User: The target is the heme iron utilization protein from Pseudomonadota.

Target sequence: MTIKNINSDLEERLNEVKNGVINHMNKDHAEANLTYVRALAGVPDATSARIIDFDQFRVSLTAETLNGSSNVQVQFLEPLEKSEDIRPALIKLLKYARTRG

Starting nanobody: EVQLVESGGGVVQPGGSLRLSCAASGFTVSTYAMYWYRQAAGIERELIASIIPGFGTRYVDSVKGRFTISRDNSENTMYLQMNSLRAEDTGLYYCARWELGGRLGGGGFDYWGQGTLVTVSS

Modelled complex:
């Protein structure tokens, strides 16, 4: 039996780790952020990108270009089911983004 | 233009099998993450299977072991083989290619087929 995700419970658990995950990605994985926005969010001329938020469905980022900034989002390939899924999901998304260019 | 056309639905007895097809045009099926959804009457669409380049296939528990997603690159077509069908599998089946990213607050867009009806009844 397929059970729908309970958004509020999962979102609470995600919120517990959100600042740590965002800070880690922005500090240590700026190249991944850039790849997400270039390959998947329609900003191929981005020069940098930072994660600003995520939920069980998507990551939100600010992408910088020479002409200004854009707020974009990229959906995970599959919705998260538990908070432990966030890091594997970001890795999977990065590998997919690299196959897109 | 991107188009997806589902076919292969029909009426089948419990325990029977069907193979659904999702014919794609405007893009190459093998290079994109592709999905099957179903929608029973009065229920929201549910994701049932995915095939993701480099990561293989995934299924929700209710269909695991009974359904198999695959693709034929020469036909640019994705398939859903459905075996051991049950009454609860009745519904409208859609294939999809998601546009994963875009501007926040802008319109997202999905590529869906029209759906193909599967009815499991004795």
């Amino acid at each position: 039996m397929t059970i729908k995700n309970i958004n509020s419970d999962l979102e609470e658990r995600l919120n517990e780790v959100k600042n740590g995950v965002i800070n880690h990605m922005n500090k240590d994985h700026a190249e991944a952020n850039l790849t997400y926005v270039r390959a998947l969010a329609g900003v191929p001329d981005a020069t940098s990108a930072r994660i600003i938020d995520f939920d069980q469905f998507r990551v939100s980022l600010t992408a910088e270009t020479l002409n200004g900034s854009s707020n974009v989002q990229v959906q995970f390939l599959e919705p998260l089911e538990k908070s432990e899924d966030i890091r594997p999901a970001l890795i999977k998304l990065l590998k997919y983004a690299r196959t897109r260019g | 233009e991107v188009q997806l056309v589902e076919s292969g639905g029909g009426v089948v007895q419990p325990g029977g099998s069907l193979r659904l097809s999702c014919a794609a045009s405007g893009f190459t099926v093998s290079t994109y993450a592709m999905y099957w959804y179903r929608q029973a009457a009065g229920i929201e669409r549910e994701l049932i299977a995915s095939i993701i380049p480099g990561f293989g296939t995934r299924y929700v528990d209710s269909v695991k072991g009974r359904f198999t997603i695959s693709r034929d690159n020469s036909e640019n077509t994705m398939y859903l083989q459905m075996n051991s069908l049950r009454a609860e599998d009745t519904g409208l089946y859609y294939c999809a290619r998601w546009e994963l990213g875009g501007r926040l607050g802008g319109g997202g867009f999905d590529y869906w087929g029209q759906g193909t009806l599967v009815t499991v009844s004795s």

Expert: The structures and binding effects described here, however believable, are computed and not measured.

User: With each chain numbered sequentially, what happens when the binder has tyrosine in place of Arg58 and asparagine in place of Gly102?

Expert: The pair is predicted to be harmful. Arg58, in CDR2, forms salt bridges with target Glu78 and Glu81, which neutral tyrosine cannot do. Gly102, in CDR3, bonds backbone to backbone with target Gln73. The variant has no reliable pose, so lost charge pairing is only a possible cause.

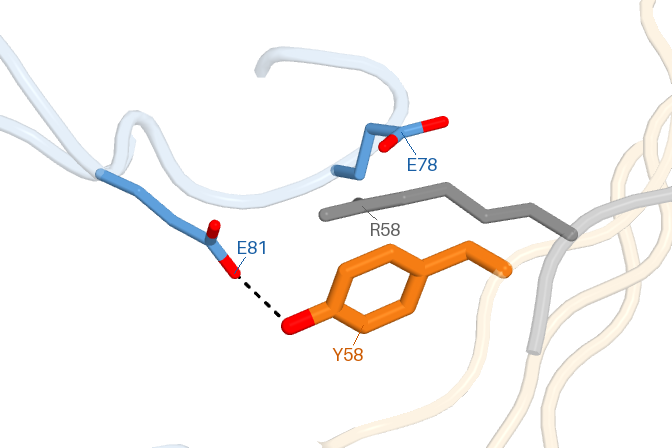
Tyrosine in place of Arg58 near target Glu78 and Glu81, with the old side chain gray, the new one orange and target residues blue. Only one of the repeated predictions is pictured each time, with dashes for its possible hydrogen bonds; the text follows the consensus of the predictions, so the two can differ.

User: What about valine in place of Tyr35 and glutamine in place of Phe55?

Expert: This design is inferior to the start by the score. Tyr35, in CDR1, hydrogen-bonds to the backbone of target Leu77, while Phe55, in CDR2, rests against target Lys92 and Lys95. Removing the hydroxyl and rings may weaken both patches, though the new contacts are uncertain.

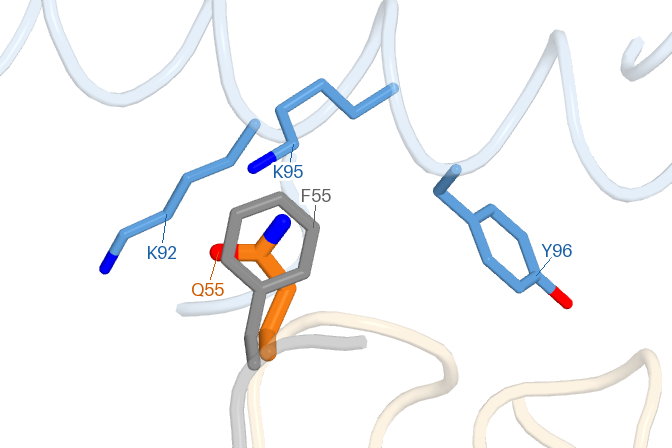
Glutamine in place of Phe55, near target Lys92, Lys95 and Tyr96.

User: And phenylalanine in place of Tyr32, with isoleucine in place of Gly102?

Expert: Together they are predicted to be harmful. Phenylalanine lacks the hydroxyl that CDR1's Tyr32 offers target Arg100, and branched isoleucine may hinder backbone pairing with target Gln73. Without a dependable pose, neither idea can be checked.

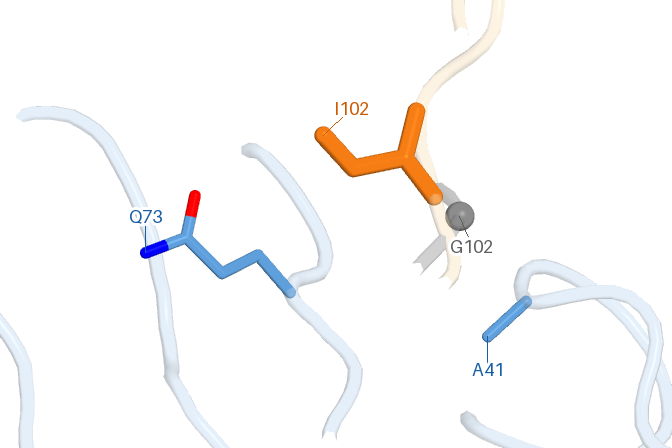
Isoleucine in place of Gly102, near target Ala41 and Gln73.

User: How about methionine in place of Phe55 and serine in place of Arg103?

Expert: These are predicted to be harmless, with no real gain, so the start remains the current lead. Methionine keeps the packing against target Lys92 and Lys95 and adds Tyr96, suggesting that a flexible nonpolar chain can replace the ring. CDR3 position 103 only grazes the target either way.

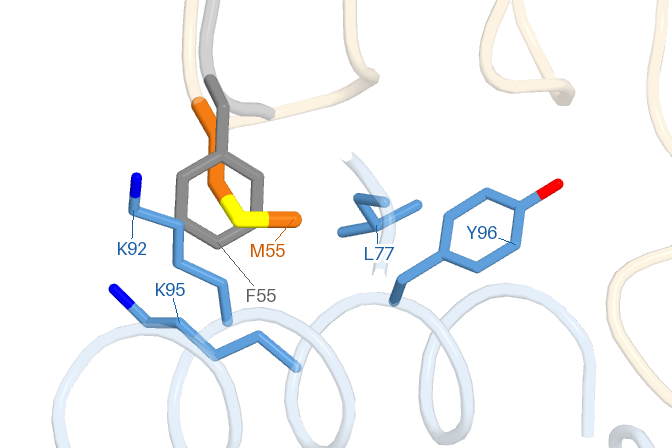
Methionine in place of Phe55, near target Lys92, Lys95 and Tyr96.

User: What does glycine in place of both Glu99 and Leu100 do?

Expert: It is predicted to be helpful, and this design becomes the current lead. Both CDR3 positions keep their backbone hydrogen bonds to target Gln75. Leucine's packing on target Tyr96 goes, but binder Trp98 now lies against target Leu40 and bonds to the Gln75 backbone, and the backbone of binder Thr31 bonds to Tyr96. The glycines may give the loop room and flexibility to seat the tryptophan.

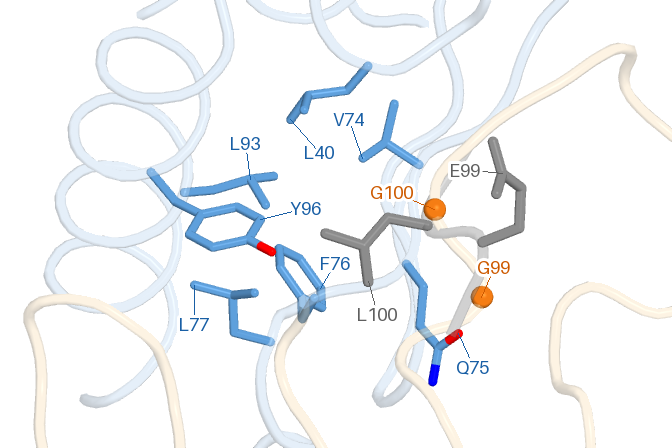
Glycine in place of Glu99 and Leu100, near target Leu40, Gln75 and Tyr96.

User: From there, what about proline in place of Ala33 and glutamate in place of Gly102?

Expert: The result is superior by the score, and both substitutions carry forward. In CDR1, proline trades alanine's backbone hydrogen bond to target Tyr96 for packing against it, which suits a nonpolar ring. Glu102 preserves the backbone pairing with target Gln73. Framework Leu47 gains contact with target Glu78, while binder Tyr32 loses target Arg100 and binder Ile52 loses target Leu77. This mixed exchange does not clearly explain the gain.

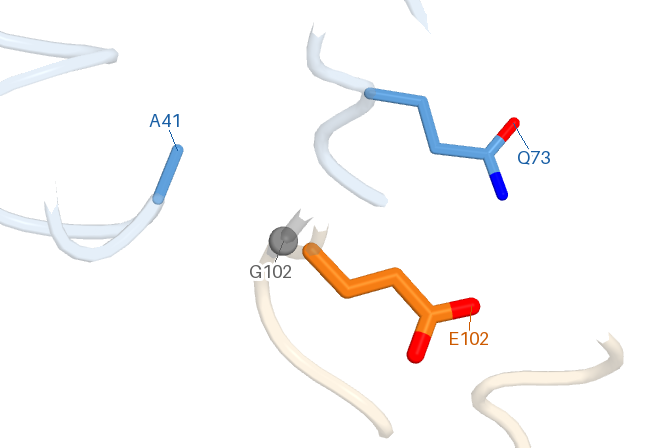
Glutamate in place of Gly102, near target Ala41 and Gln73.

User: And glutamate in place of Ile52, with isoleucine in place of Pro53?

Expert: That is predicted to be very harmful. In CDR2, Ile52 packs against target Tyr96, which Pro53 only brushes. A charge may be unwelcome on this nonpolar patch, but the variant cannot be placed with confidence.

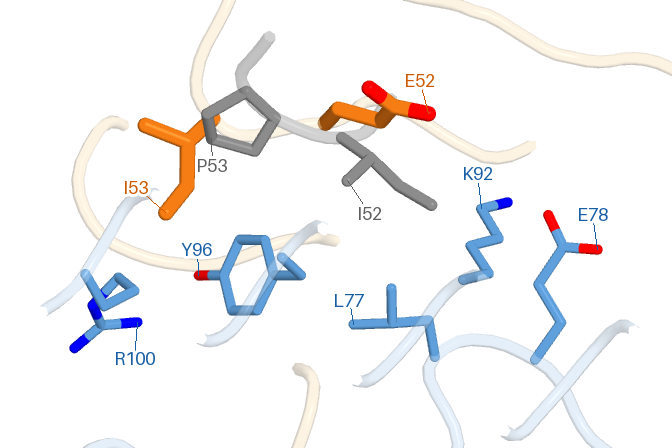
Glutamate in place of Ile52 and isoleucine in place of Pro53, near target Leu77, Glu78 and Tyr96.

User: What about glutamine in place of Thr31 and glycine in place of Glu102?

Expert: This design is superior by the score and becomes the current lead. In CDR1, Gln31 gives up threonine's backbone hydrogen bond to target Arg100 and only skims the surface. The restored Gly102 still pairs with target Gln73, and binder Arg103 loses a hydrogen bond to target Ser70. The contacts do not account for the improvement.

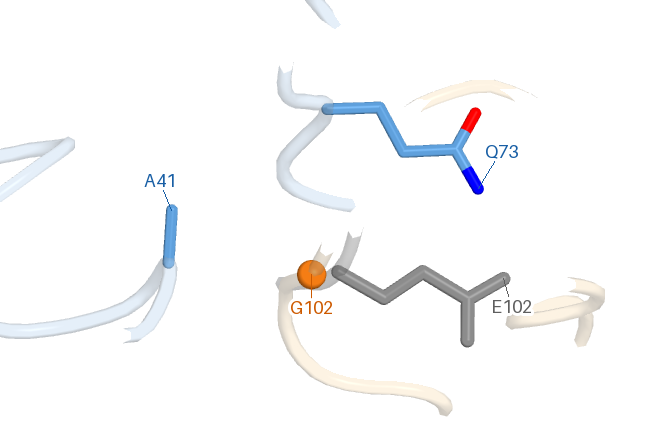
Glycine in place of Glu102, near target Ala41 and Gln73.

User: How do alanine in place of Gly99 and leucine in place of Gly100 fare?

Expert: They are predicted to be very harmful. Ala99 keeps its backbone bond to target Gln75, but Leu100 loses its own while packing on target Tyr96. Binder Arg58 also comes near target Lys92, another positive charge. Side chains here may keep the loop from lying snugly along the target strand.

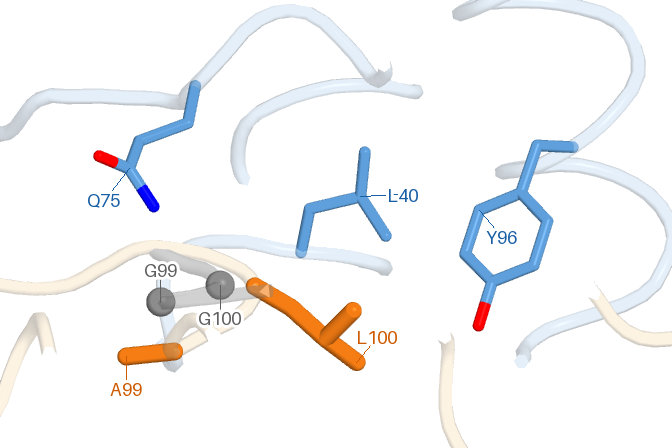
Alanine in place of Gly99 and leucine in place of Gly100, near target Leu40, Gln75 and Tyr96.

User: What about asparagine in place of Gly100 and methionine in place of Gly102?

Expert: By the score, this is far inferior. Met102 retains the pairing with target Gln73, but binder positions 99 and 100 both lose their bonds to target Gln75. Binder Ile52 also slips off target Tyr96, and binder Leu104 off target Val72. Crowding at position 100 is a plausible cause.

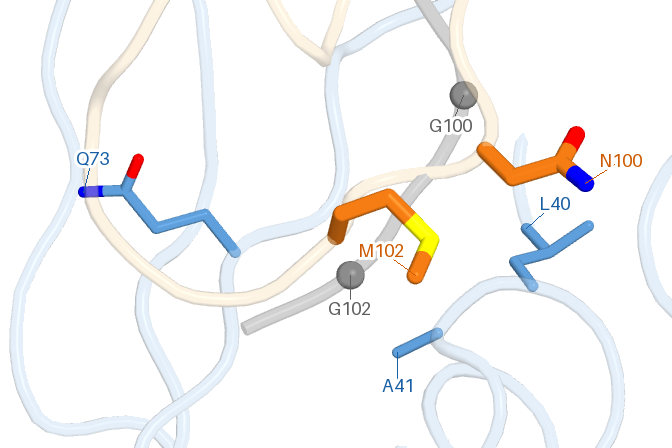
Asparagine in place of Gly100 and methionine in place of Gly102, near target Leu40, Ala41 and Gln73.

User: And leucine in place of Gly102, with asparagine in place of Leu104?

Expert: The combination is predicted to be harmful. Both CDR3 positions keep their backbone bonds, but Leu104's packing across target Ser60, Asn71, Val72 and Gln73 disappears, and binder Arg58 again approaches target Lys92. Polar asparagine probably covers this strand surface less well than leucine.

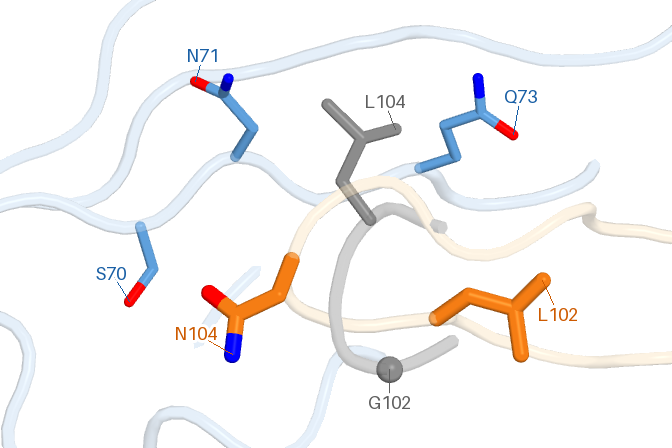
Leucine in place of Gly102 and asparagine in place of Leu104, near target Ser70, Asn71 and Gln73, with the old binder overlaid on the new pose.

User: What happens with phenylalanine in place of Tyr35 and leucine in place of Pro53?

Expert: The design is inferior by the score. Lacking the hydroxyl, Phe35 loses the hydrogen bond to the backbone of target Leu77, and its packing there fades. Binder position 53 makes little contact before or after, so the hydroxyl seems the likelier explanation.

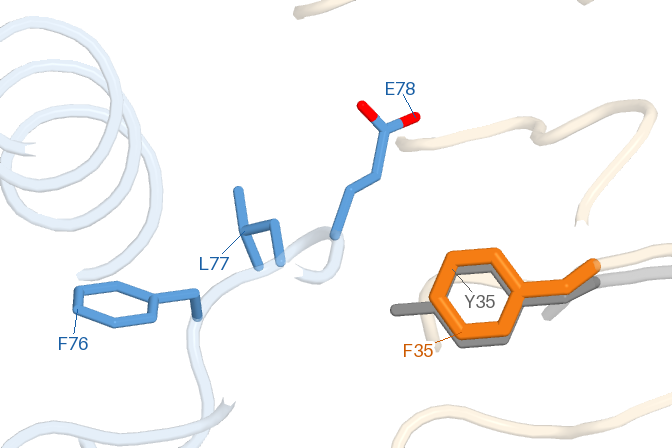
Phenylalanine in place of Tyr35, near target Phe76, Leu77 and Glu78.

User: How about valine in place of Ile52 and glutamine in place of Gly100?

Expert: This pair is predicted to be very harmful. The shorter valine scarcely reaches target Leu77 and Tyr96, where isoleucine packs. Gln100 bonds to the backbone of target Leu40 but loses the pairing with Gln75. A new contact between binder Arg45 and target Ile3 apparently does not compensate.

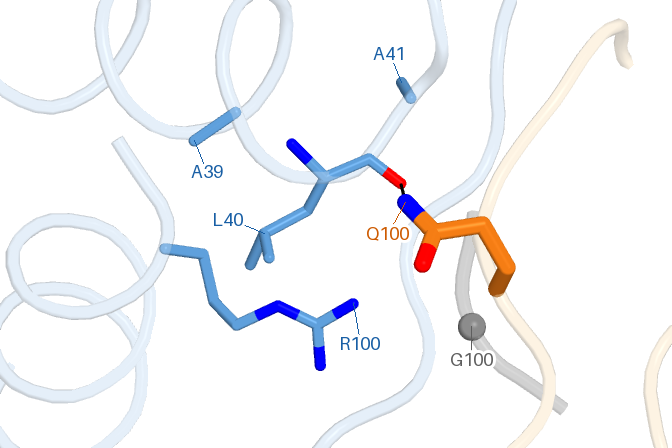
Glutamine in place of Gly100, near target Ala39, Leu40 and Ala41.

User: And serine in place of Trp98, with threonine in place of Gly108?

Expert: That design is far inferior by the score. In CDR3, Trp98 spans target Leu40, Gln75, Leu77 and Tyr96 and bonds to the backbone of Gln75 and Phe76. Serine offers only a hydrogen bond to Gln75, and binder Tyr35 and Leu47 lose packing too. Binder position 108 goes from marginal contact to nothing steady, so the missing indole probably matters more.

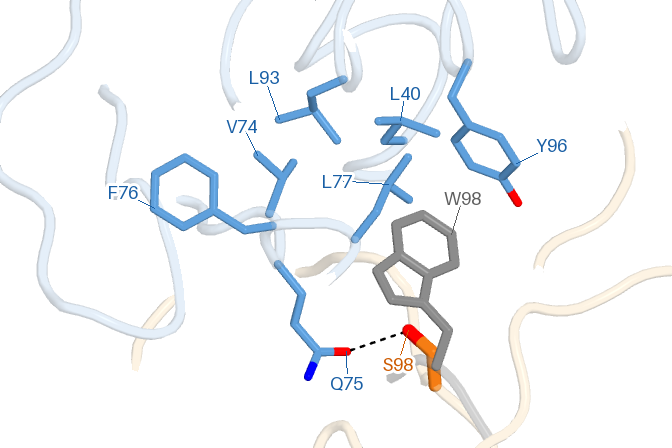
Serine in place of Trp98, near target Leu40, Gln75, Leu77 and Tyr96.

User: What does tyrosine in place of both Ile52 and Phe55 do?

Expert: It is predicted to be very harmful. Tyr52 stays on target Leu77 and bonds to Glu78 but leaves Tyr96. Tyr55 loses phenylalanine's hold on target Lys95 and Tyr96. Although binder Pro53 now meets Tyr96, the larger, more polar side chains seem to fit this helix poorly.

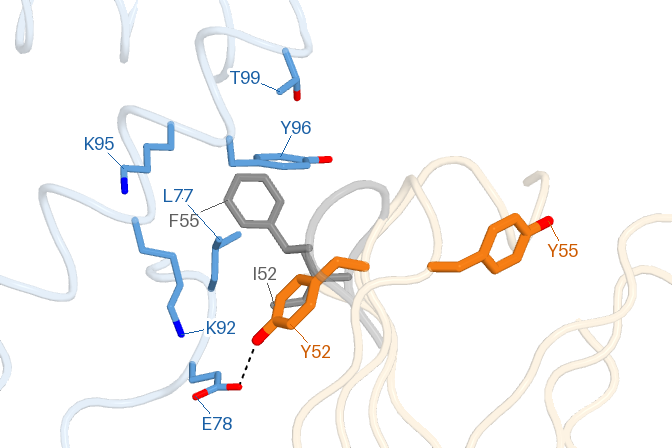
Tyrosine in place of Ile52 and Phe55, near target Leu77, Glu78, Lys95 and Tyr96.

User: What about tyrosine in place of Trp98 and serine in place of Gly101?

Expert: This is inferior by the score. Tyr98 preserves much of tryptophan's role but misses target Leu40 and Phe76. Ser101 still bonds to the Leu40 backbone and adds packing on target Ala41 and Val74. Binder Glu44 gains contact with target Thr2, while binder Leu47, Ile52 and Gly99 lose contacts, suggesting that the wider fit shifts.

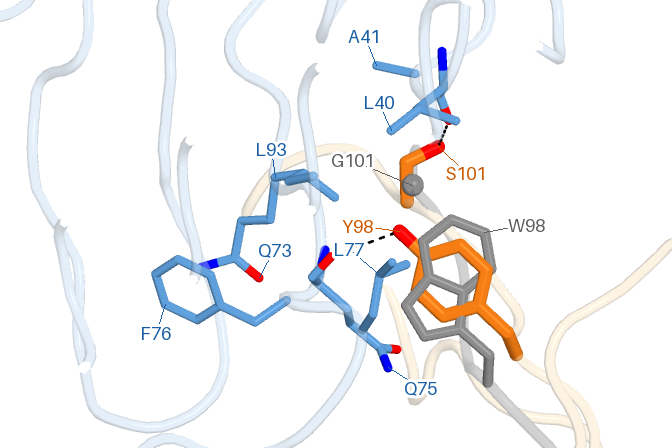
Tyrosine in place of Trp98 and serine in place of Gly101, near target Leu40, Ala41, Gln75 and Leu77.

User: And methionine in place of Phe109, with tyrosine in place of Asp110?

Expert: They are predicted to be harmless, and the current lead stays. Late in CDR3, Met109 trades packing on the target's Arg58 for its Phe57 and makes a backbone bond to target Gln75. Tyr110 lies against Gln75, where aspartate forms a hydrogen bond. The exchanges appear to balance.

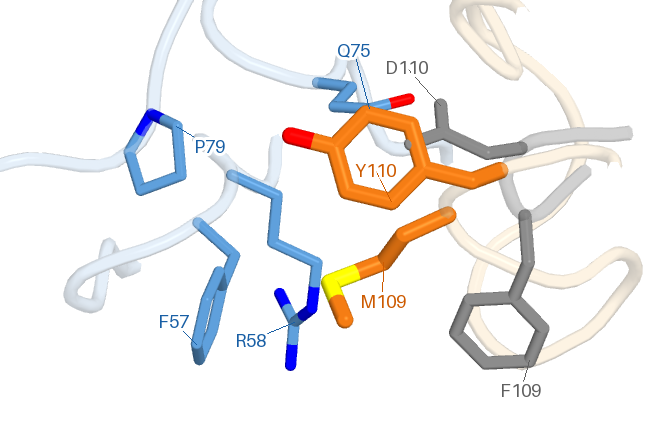
Methionine in place of Phe109 and tyrosine in place of Asp110, near target Phe57, Arg58 and Gln75.

User: How about aspartate in place of Pro53 and tyrosine in place of Phe109?

Expert: This design is about level by the score and is not carried forward. Asp53 makes no lasting contact where proline makes little, and Tyr109 keeps the target's Arg58 while adding its Gln73. Binder Asp110 gains a backbone bond to target Gln75, perhaps offset by binder Arg58 nearing target Lys92.

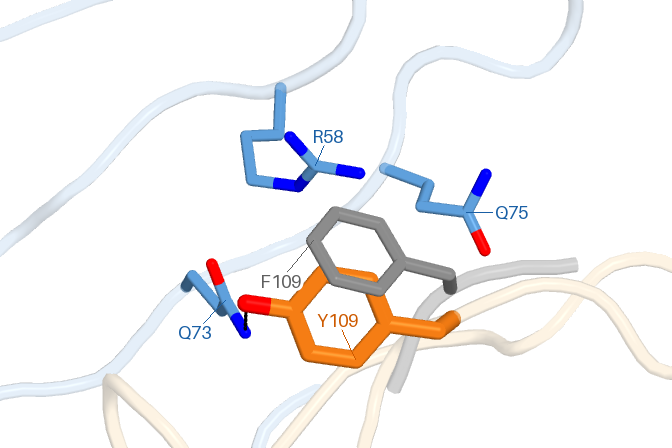
Tyrosine in place of Phe109, near target Arg58, Gln73 and Gln75.

User: Which design is best overall?

Expert: It is the one with glutamine in place of Thr31, proline in place of Ala33, and glycine in place of Glu99 and Leu100. It is far superior to the start by the score, with a confidently predicted interface.

Its sequence: EVQLVESGGGVVQPGGSLRLSCAASGFTVSQYPMYWYRQAAGIERELIASIIPGFGTRYVDSVKGRFTISRDNSENTMYLQMNSLRAEDTGLYYCARWGGGGRLGGGGFDYWGQGTLVTVSS

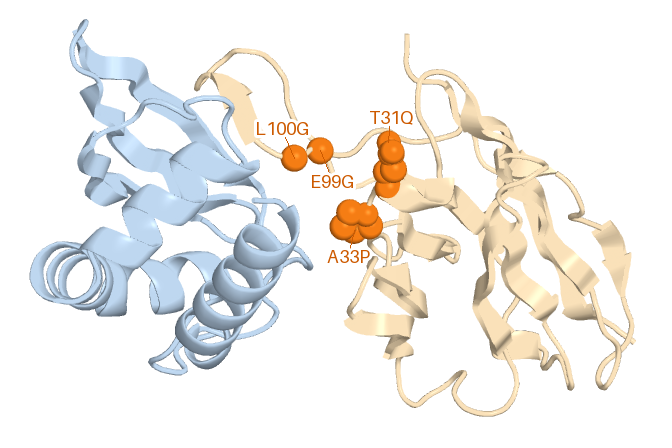
The whole final complex, with the target pale blue, the binder pale orange and side chains that differ from the start as orange spheres.

User: What does this target want from a binder?

Expert: The predictions favor a CDR3 that bonds through its backbone to target Asn71, Gln73, Gln75 and Leu40, with glycines at 99 to 101 between a large aromatic Trp98 and a nonpolar Leu104. They also favor binder Pro33, Ile52 and phenylalanine or methionine at 55 around target Tyr96, the hydroxyl of binder Tyr35 at target Leu77, and binder Ser50 and Arg58 as polar partners for target Glu78. Binder positions 53, 102, 103, 109 and 110 tolerate some variation.

Because the substitutions come in pairs, individual roles are inferred. The changes to avoid appear to be adding a side chain at 100, shrinking Trp98, removing Tyr35's hydroxyl or Arg58's charge, and putting polar groups at 52, 55 or 104.